# Reading a minibinder's interface with SdhE

The surface covered here belongs to SdhE, an FAD assembly factor from Pseudomonadota. It is formed by helices and neighboring loops that mix charged and nonpolar side chains. The binder is a helical protein of 93 residues.

Target sequence: MSDTDPSPDIEILRKRLRYQSWHRGRRETDLMLGRFANHHLADFDAGQLRRYAALLEQNDADLFDWVSGKNELPENLESDVMTLLLNFKFHEITS

Starting binder: SRYNRIFRELRREAVKLLGEFKNPDQRRIVEILIKIIDRLINAKNVESEVKLSLSRLALVEHMVKGSELFAETVELIRKIMRKLEKILKKLQQ

Backbone model:
Amino acid sequence: MSDTDPSPDIEILRKRLRYQSWHRGRRETDLMLGRFANHHLADFDAGQLRRYAALLEQNDADLFDWVSGKNELPENLESDVMTLLLNFKFHEITS
Amino acid sequence: SRYNRIFRELRREAVKLLGEFKNPDQRRIVEILIKIIDRLINAKNVESEVKLSLSRLALVEHMVKGSELFAETVELIRKIMRKLEKILKKLQQ
Repeated sequence: MSDTDPSPDIEILRKRLRYQSWHRGRRETDLMLGRFANHHLADFDAGQLRRYAALLEQNDADLFDWVSGKNELPENLESDVMTLLLNFKFHEITS
Repeated sequence: SRYNRIFRELRREAVKLLGEFKNPDQRRIVEILIKIIDRLINAKNVESEVKLSLSRLALVEHMVKGSELFAETVELIRKIMRKLEKILKKLQQ
């Protein structure tokens, strides 16, 4: 059964991932992932949170080469969450 | 490294642009560029830092491209990337 009724463990994971997104250790990384997390994580179900956690385990340089289009995304990282990240617009910075 | 003259020239351009900007978001992005350049100046392994810096700059460009507010900053980012690409090609000869 999917997690249609979020548990406290899911909310702990959501808060942890939001924190991790803002604390990658580089200003540009924190800004990109932190704003993505602020925009999307509230709406993620448990499966999406797990897939996002897996993305945060990647090397930041590799992740950003994929986001910028510099490198082709490995097929094992293809997911709905990765698609959201690749298409995330930073209009909040510009506006 | 032997490329520090180029990096310091790029840094001077970023500092000049920072001094022209009052908007906090414009200033924040240029400050990120300055820190990337400072890592290049202080790099122990210049080839590794150039590769990393190109990835970081591509991300910053992606974040702000298409915005009139960041047009000058995008131009500077692309100039830095072109210089770093030439350096990387030379290092890999």

All structures and binding outcomes below come from computation, and none has been measured. Each variant is built on and compared with the incumbent, the best design up to that point.

## L52E

Binder L52 sits in helix 3. The starting design cannot be placed reliably on the target, so the leucine has no known partners.

The substitution is predicted to boost binding and enters the incumbent. E52 forms a salt bridge with target R26, a charge pairing unavailable to leucine that may help fix the binder's position.

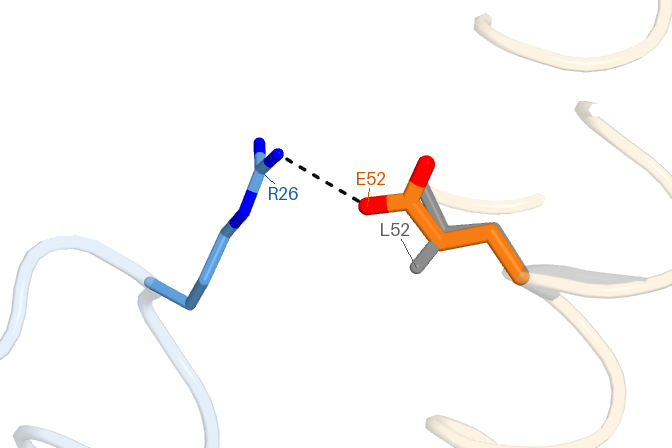
L52E beside target R26, with the old binder laid onto the new pose, the old side chain gray, the new one orange and the target blue. Each close-up shows one of several predicted models, with close polar atoms joined by dashes; the text goes by what most predictions agree on, which may be fewer bonds.

## T73I

T73, in binder helix 4, has no consistent target partner. The calculation disfavors isoleucine here, and the incumbent stays. I73 finds no partner either, so contacts do not explain the result.

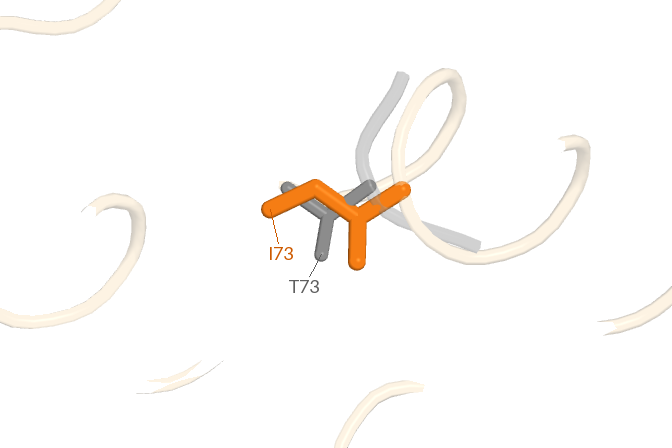
T73I, with no target residue close enough to draw.

## R28A/E52R/R56Q/F70W

Binder R28, in helix 2, rests on target L31 near the similarly charged R35. Binder E52 pairs with target R26, while binder R56, in helix 3, lies against that arginine and bridges to target E28. The binder's loop residue F70 meets target F90 and H91.

This variant is expected to reduce affinity and is dropped. A28 only grazes the target, Q56 hydrogen-bonds to target E28, and W70 keeps F90 but loses H91. Binder D25 also leaves target F90. R52 now faces target R26 with like charge, a plausible liability, though the substitutions cannot be separated.

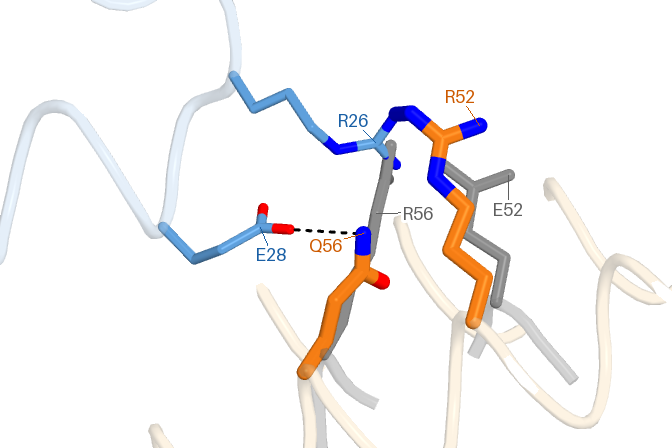
R56Q and E52R with target R26 and E28.

## L54I

Binder L54 belongs to helix 3 but makes no lasting target contact. Isoleucine is predicted to diminish binding and is not kept. The pose becomes uncertain, perhaps because a β-branched side chain suits the helix less well.

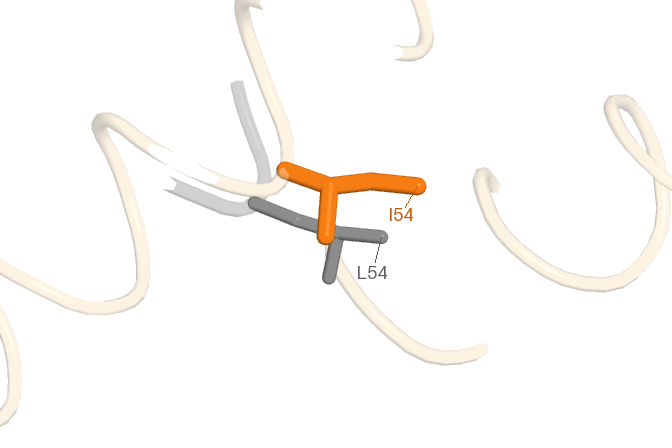
L54I, with no target residue within drawing range.

## N23D

N23 lies in a binder loop, without a regular target partner. The calculation disfavors this variant, leaving the incumbent unchanged. D23 is equally unengaged, and the contacts offer no reason.

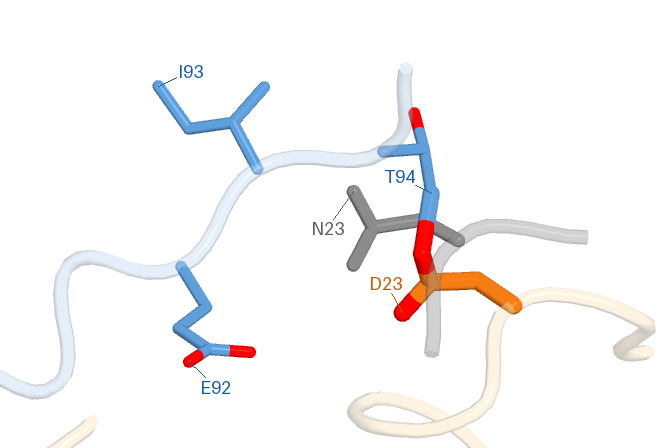
N23D near target E92, I93 and T94.

## R39Y

Binder R39, in helix 2, has no stable contact with SdhE. Tyrosine is expected to reduce affinity, so arginine stays. No reliable placement emerges, and the cause is unclear.

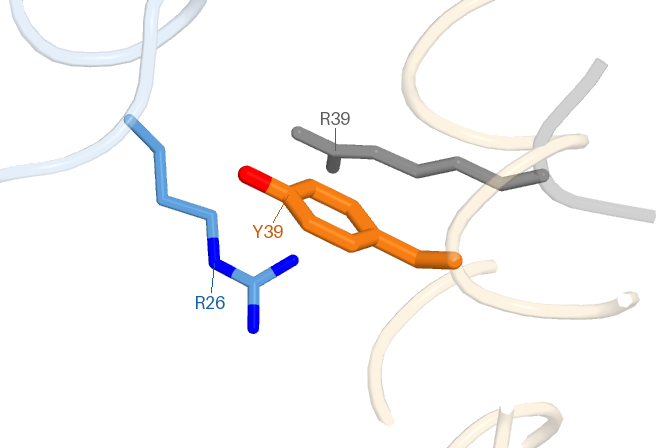
R39Y near target R26.

## K35Q/R39D/H62I/F70R

Binder K35, in helix 2, lies against the positive target R27, and binder R39 is unengaged. Binder H62, in helix 3, hydrogen-bonds to the backbone of target V67 and L86 and rests on V67 and S68. Binder F70 covers target F90 and H91.

The combination is strongly disfavored by the calculation and discarded. Its pose is unresolved. Isoleucine cannot reproduce histidine's side-chain hydrogen bonds, and arginine replaces an aromatic ring with a charge; either could contribute.

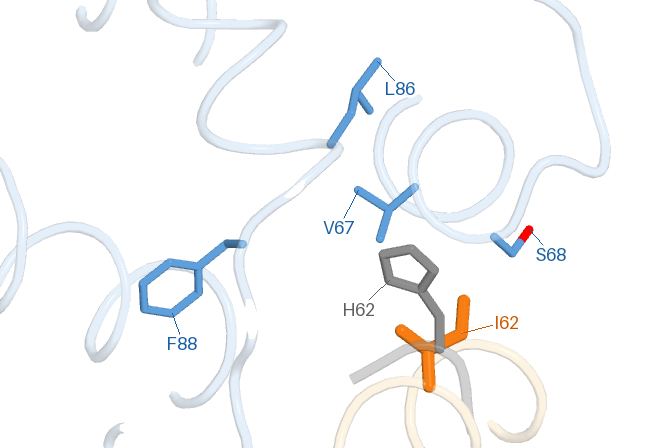
H62I with target V67, S68, L86 and F88.

## G19K/R28E/K35E

G19, in binder helix 1, has no steady partner. Binder R28 touches target L31 close to R35, and binder K35 touches target R27, so both put positive charge near a target arginine.

This variant is predicted to boost binding greatly and becomes the incumbent. Binder E28 keeps the L31 contact and forms a salt bridge with target R27, which binder E35 only brushes. K19 stays unengaged, and a backbone hydrogen bond between binder M63 and target F90 disappears. Trading repulsion for attraction is the likely benefit, although no substitution is tested alone.

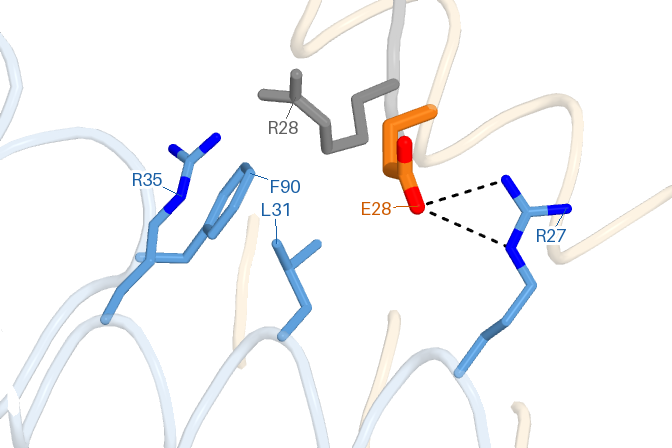
R28E with target R27, L31, R35 and F90.

## E31A/S55F/R56Y/K65I

Binder E31, in helix 2, pairs with target R27, and binder S55, in helix 3, grazes target D65. Binder R56 lies on target R26 and bridges to target E28, while the binder's loop residue K65 has no regular partner.

A large reduction in affinity is expected, and the variant is set aside. F55 meets target A61, F64 and D65, Y56 lies on target R26, E28 and T29, and I65 brushes target K89. A31 cannot pair with R27, and binder E28 switches from that arginine to target R35. Binder R39 now bridges to target E28 but approaches R26. The disrupted charge pairs may outweigh the added packing.

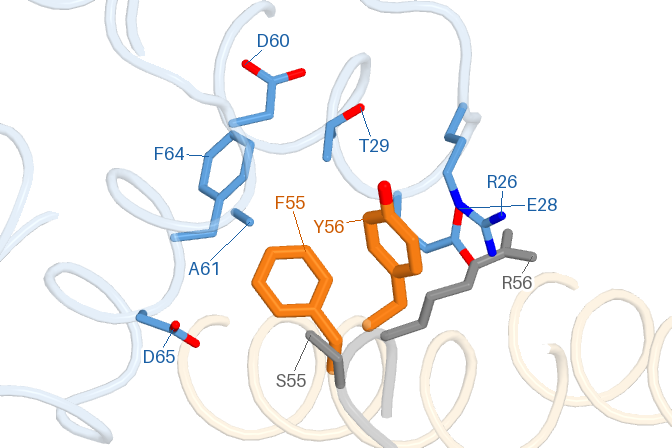
R56Y and S55F with target R26, E28, T29, A61, F64 and D65.

## L59F

Binder L59, in helix 3, rests on target F64. Phenylalanine is predicted to diminish binding, so leucine remains. F59 reaches target E28, T29 and M32 as well as F64. More contact need not mean a better fit, and the rigid ring may crowd this site.

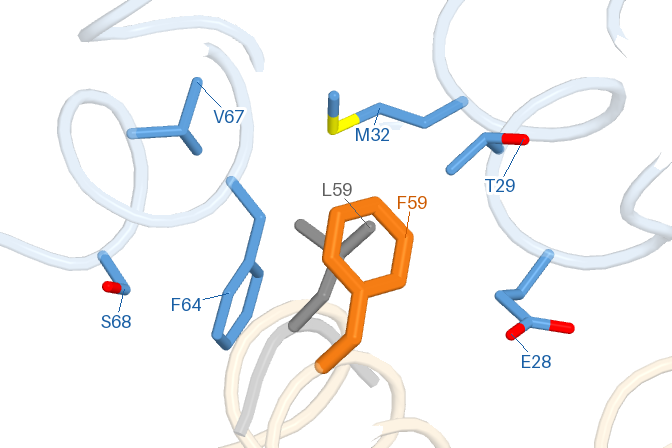
L59F among target E28, T29, M32 and F64.

## R56N/H62S/V64Q

In binder helix 3, R56 touches target R26 and pairs with target E28, H62 engages target V67 and S68, and V64 skims target F90.

The calculation strongly disfavors this set, which is not retained. N56 hydrogen-bonds to target E28 without a charge pair, S62 loses its partners, and Q64 grazes target H91. The pose shifts: binder D25 leaves target R35 and F90, and binder E28 swaps target R27 for R35. Weaker anchoring along helix 3 may let the binder slide.

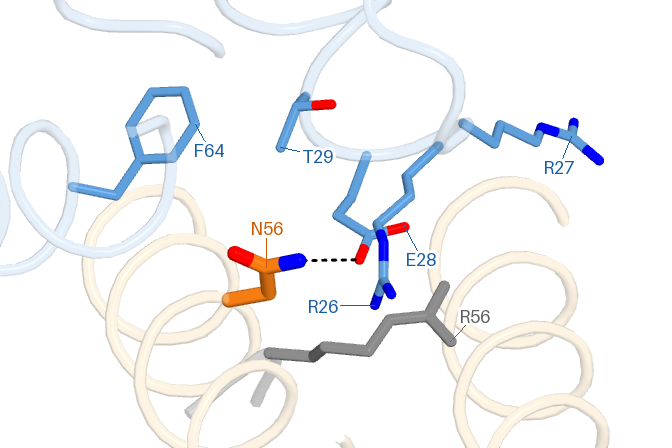
R56N with target R26, R27, E28, T29 and F64.

## D25Y/E28Y/E35M

These substitutions affect acids in binder helix 2. D25 pairs with target R35 and touches F90, E28 pairs with target R27 and touches L31, and E35 brushes R27.

Predicted binding diminishes sharply, and the incumbent holds. The variant has no dependable pose, plausibly because neutral side chains cannot replace the salt bridges to the target arginines.

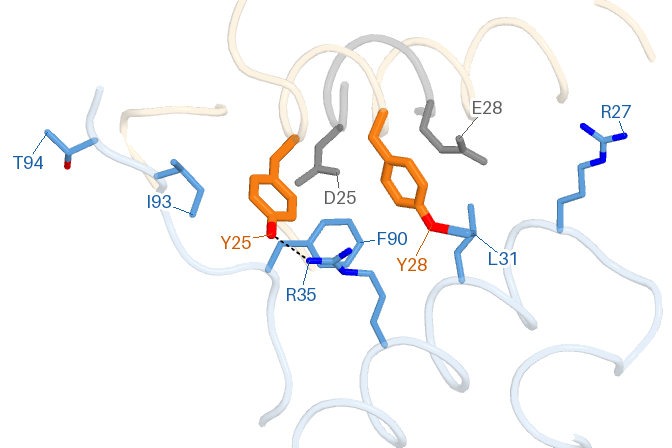
D25Y and E28Y with target R27, L31, R35 and F90.

## A14L/S48A/L59F/M63H

Binder A14 in helix 1 and S48 in helix 3 lack steady partners. Farther along helix 3, L59 touches target F64, and M63 nestles against target L31, M32 and F90.

The variant is expected to reduce affinity substantially and is dropped. L14 and A48 stay unengaged, while F59 spreads over target E28, M32, F64 and V67. H63 keeps M32 and gains backbone hydrogen bonds with target F88 and F90, but gives up packing on L31 and F90. Binder H62 also leaves target S68. L59F is already disfavored alone, and polar histidine may be a poor substitute for methionine in this oily patch.

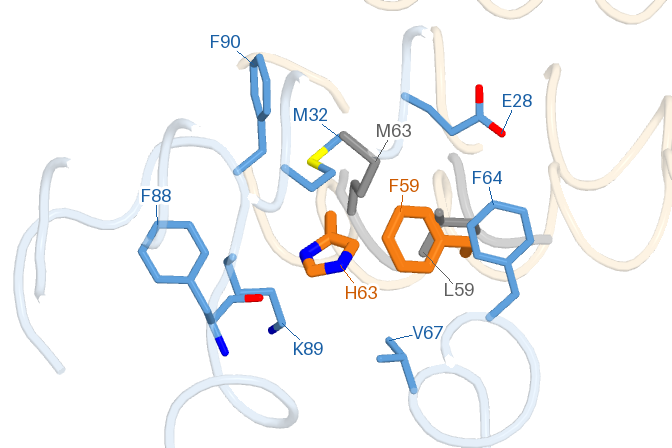
L59F and M63H with target E28, M32, F64, V67, F88 and F90.

## E28D/E35K/S67H

Binder E28 engages target R27 and L31, binder E35 lightly touches R27, and the binder's loop residue S67 has no consistent partner.

These substitutions are heavily disfavored by the calculation and are not carried forward. D28 keeps the salt bridge, but both it and binder M63 lose target L31. K35 and H67 make no lasting contact. Binder R39 moves against target R26, and binder R56 hydrogen-bonds to target T29. The shorter acid and the added positive charge could both be costly.

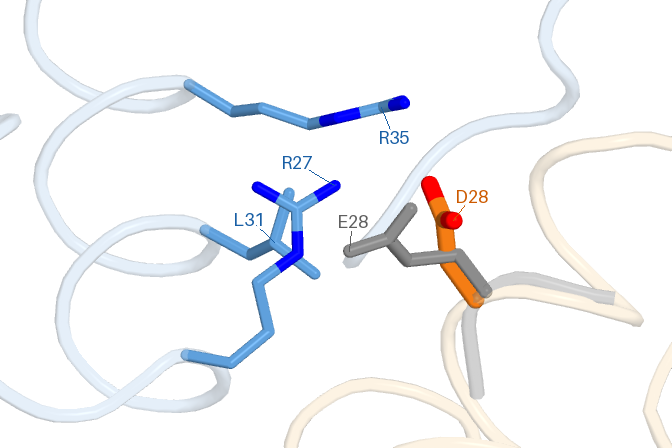
E28D with target R27, L31 and R35.

## I32E/L59H/F70N

Binder I32, in helix 2, lies on target R27 and E28. Binder L59 meets target F64, and binder F70 meets target F90 and H91.

The variant is predicted to diminish binding severely and is discarded. It cannot be positioned with confidence. Each substitution makes a nonpolar contact residue polar, which probably erodes packing.

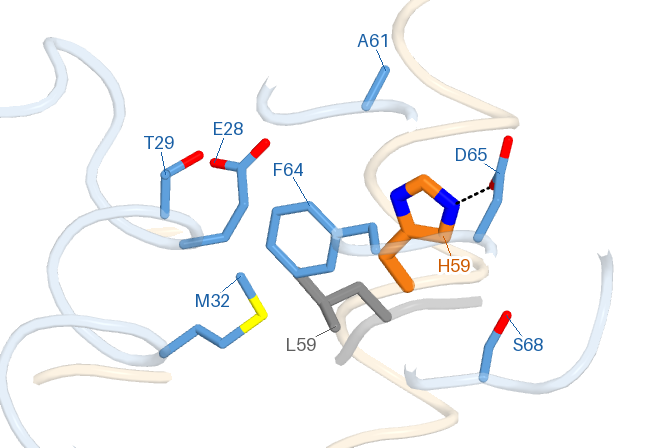
L59H with target E28, T29, M32 and F64.

## N45D/S48A/S55W/T73I

Binder N45 in a loop, S48 in helix 3 and T73 in helix 4 have no steady partners, while S55 only skims target D65.

Together the substitutions are expected to enhance affinity, and all enter the incumbent. W55 lies against target R26, D60, A61 and F64 and hydrogen-bonds to D65; the others remain unengaged. Tryptophan's broad ring and NH donor offer a plausible explanation, but its effect is not isolated. T73I comes along despite being disfavored alone earlier.

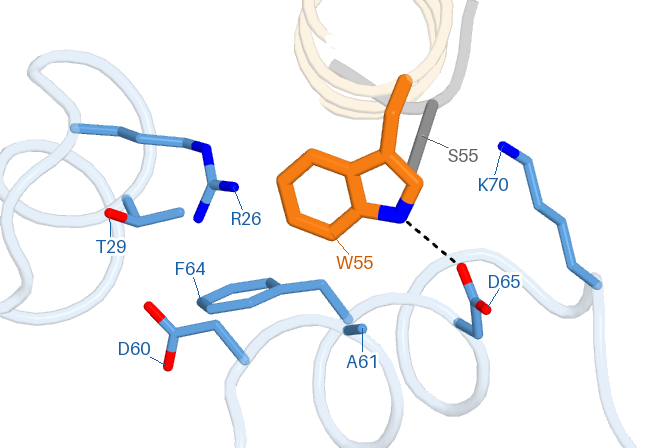
S55W with target R26, D60, A61, F64 and D65.

## The final design

The best design overall carries G19K/R28E/K35E/N45D/S48A/L52E/S55W/T73I. The calculation strongly favors it over the start and models its interface confidently.

Final binder: SRYNRIFRELRREAVKLLKEFKNPDQREIVEILIEIIDRLINAKDVEAEVKESLWRLALVEHMVKGSELFAEIVELIRKIMRKLEKILKKLQQ

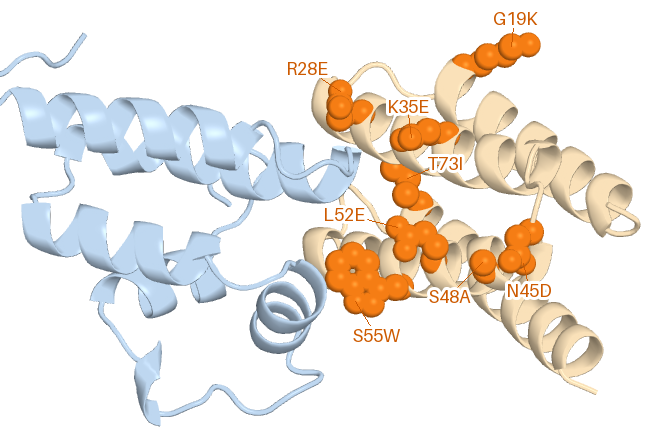
The final complex, with the target pale blue, the binder pale orange and side chains that differ from the start as orange spheres.

## What SdhE wants from a binder

The predictions favor acids facing the target's arginines: binder E52 for R26, binder E28 and E31 for R27, and binder D25 for R35. Binder R56 supplies the opposite charge for target E28.

Nonpolar residues complete the modelled interface. Binder I32 lies on target R27 and E28, L59 on target F64, M63 on target L31, M32 and F90, and F70 on target F90 and H91, supported by binder I29, V60 and V64. Binder W55 and H62 combine ring packing with hydrogen bonds, to target D65 and the V67 backbone respectively.

The predictions argue against positive charge at binder positions 28, 35 and 52, removing the paired acids, making the nonpolar contacts polar, and enlarging L59 to phenylalanine. Among these positions, only L52E and L59F are tested alone, so the other preferences remain inferences from combined substitutions.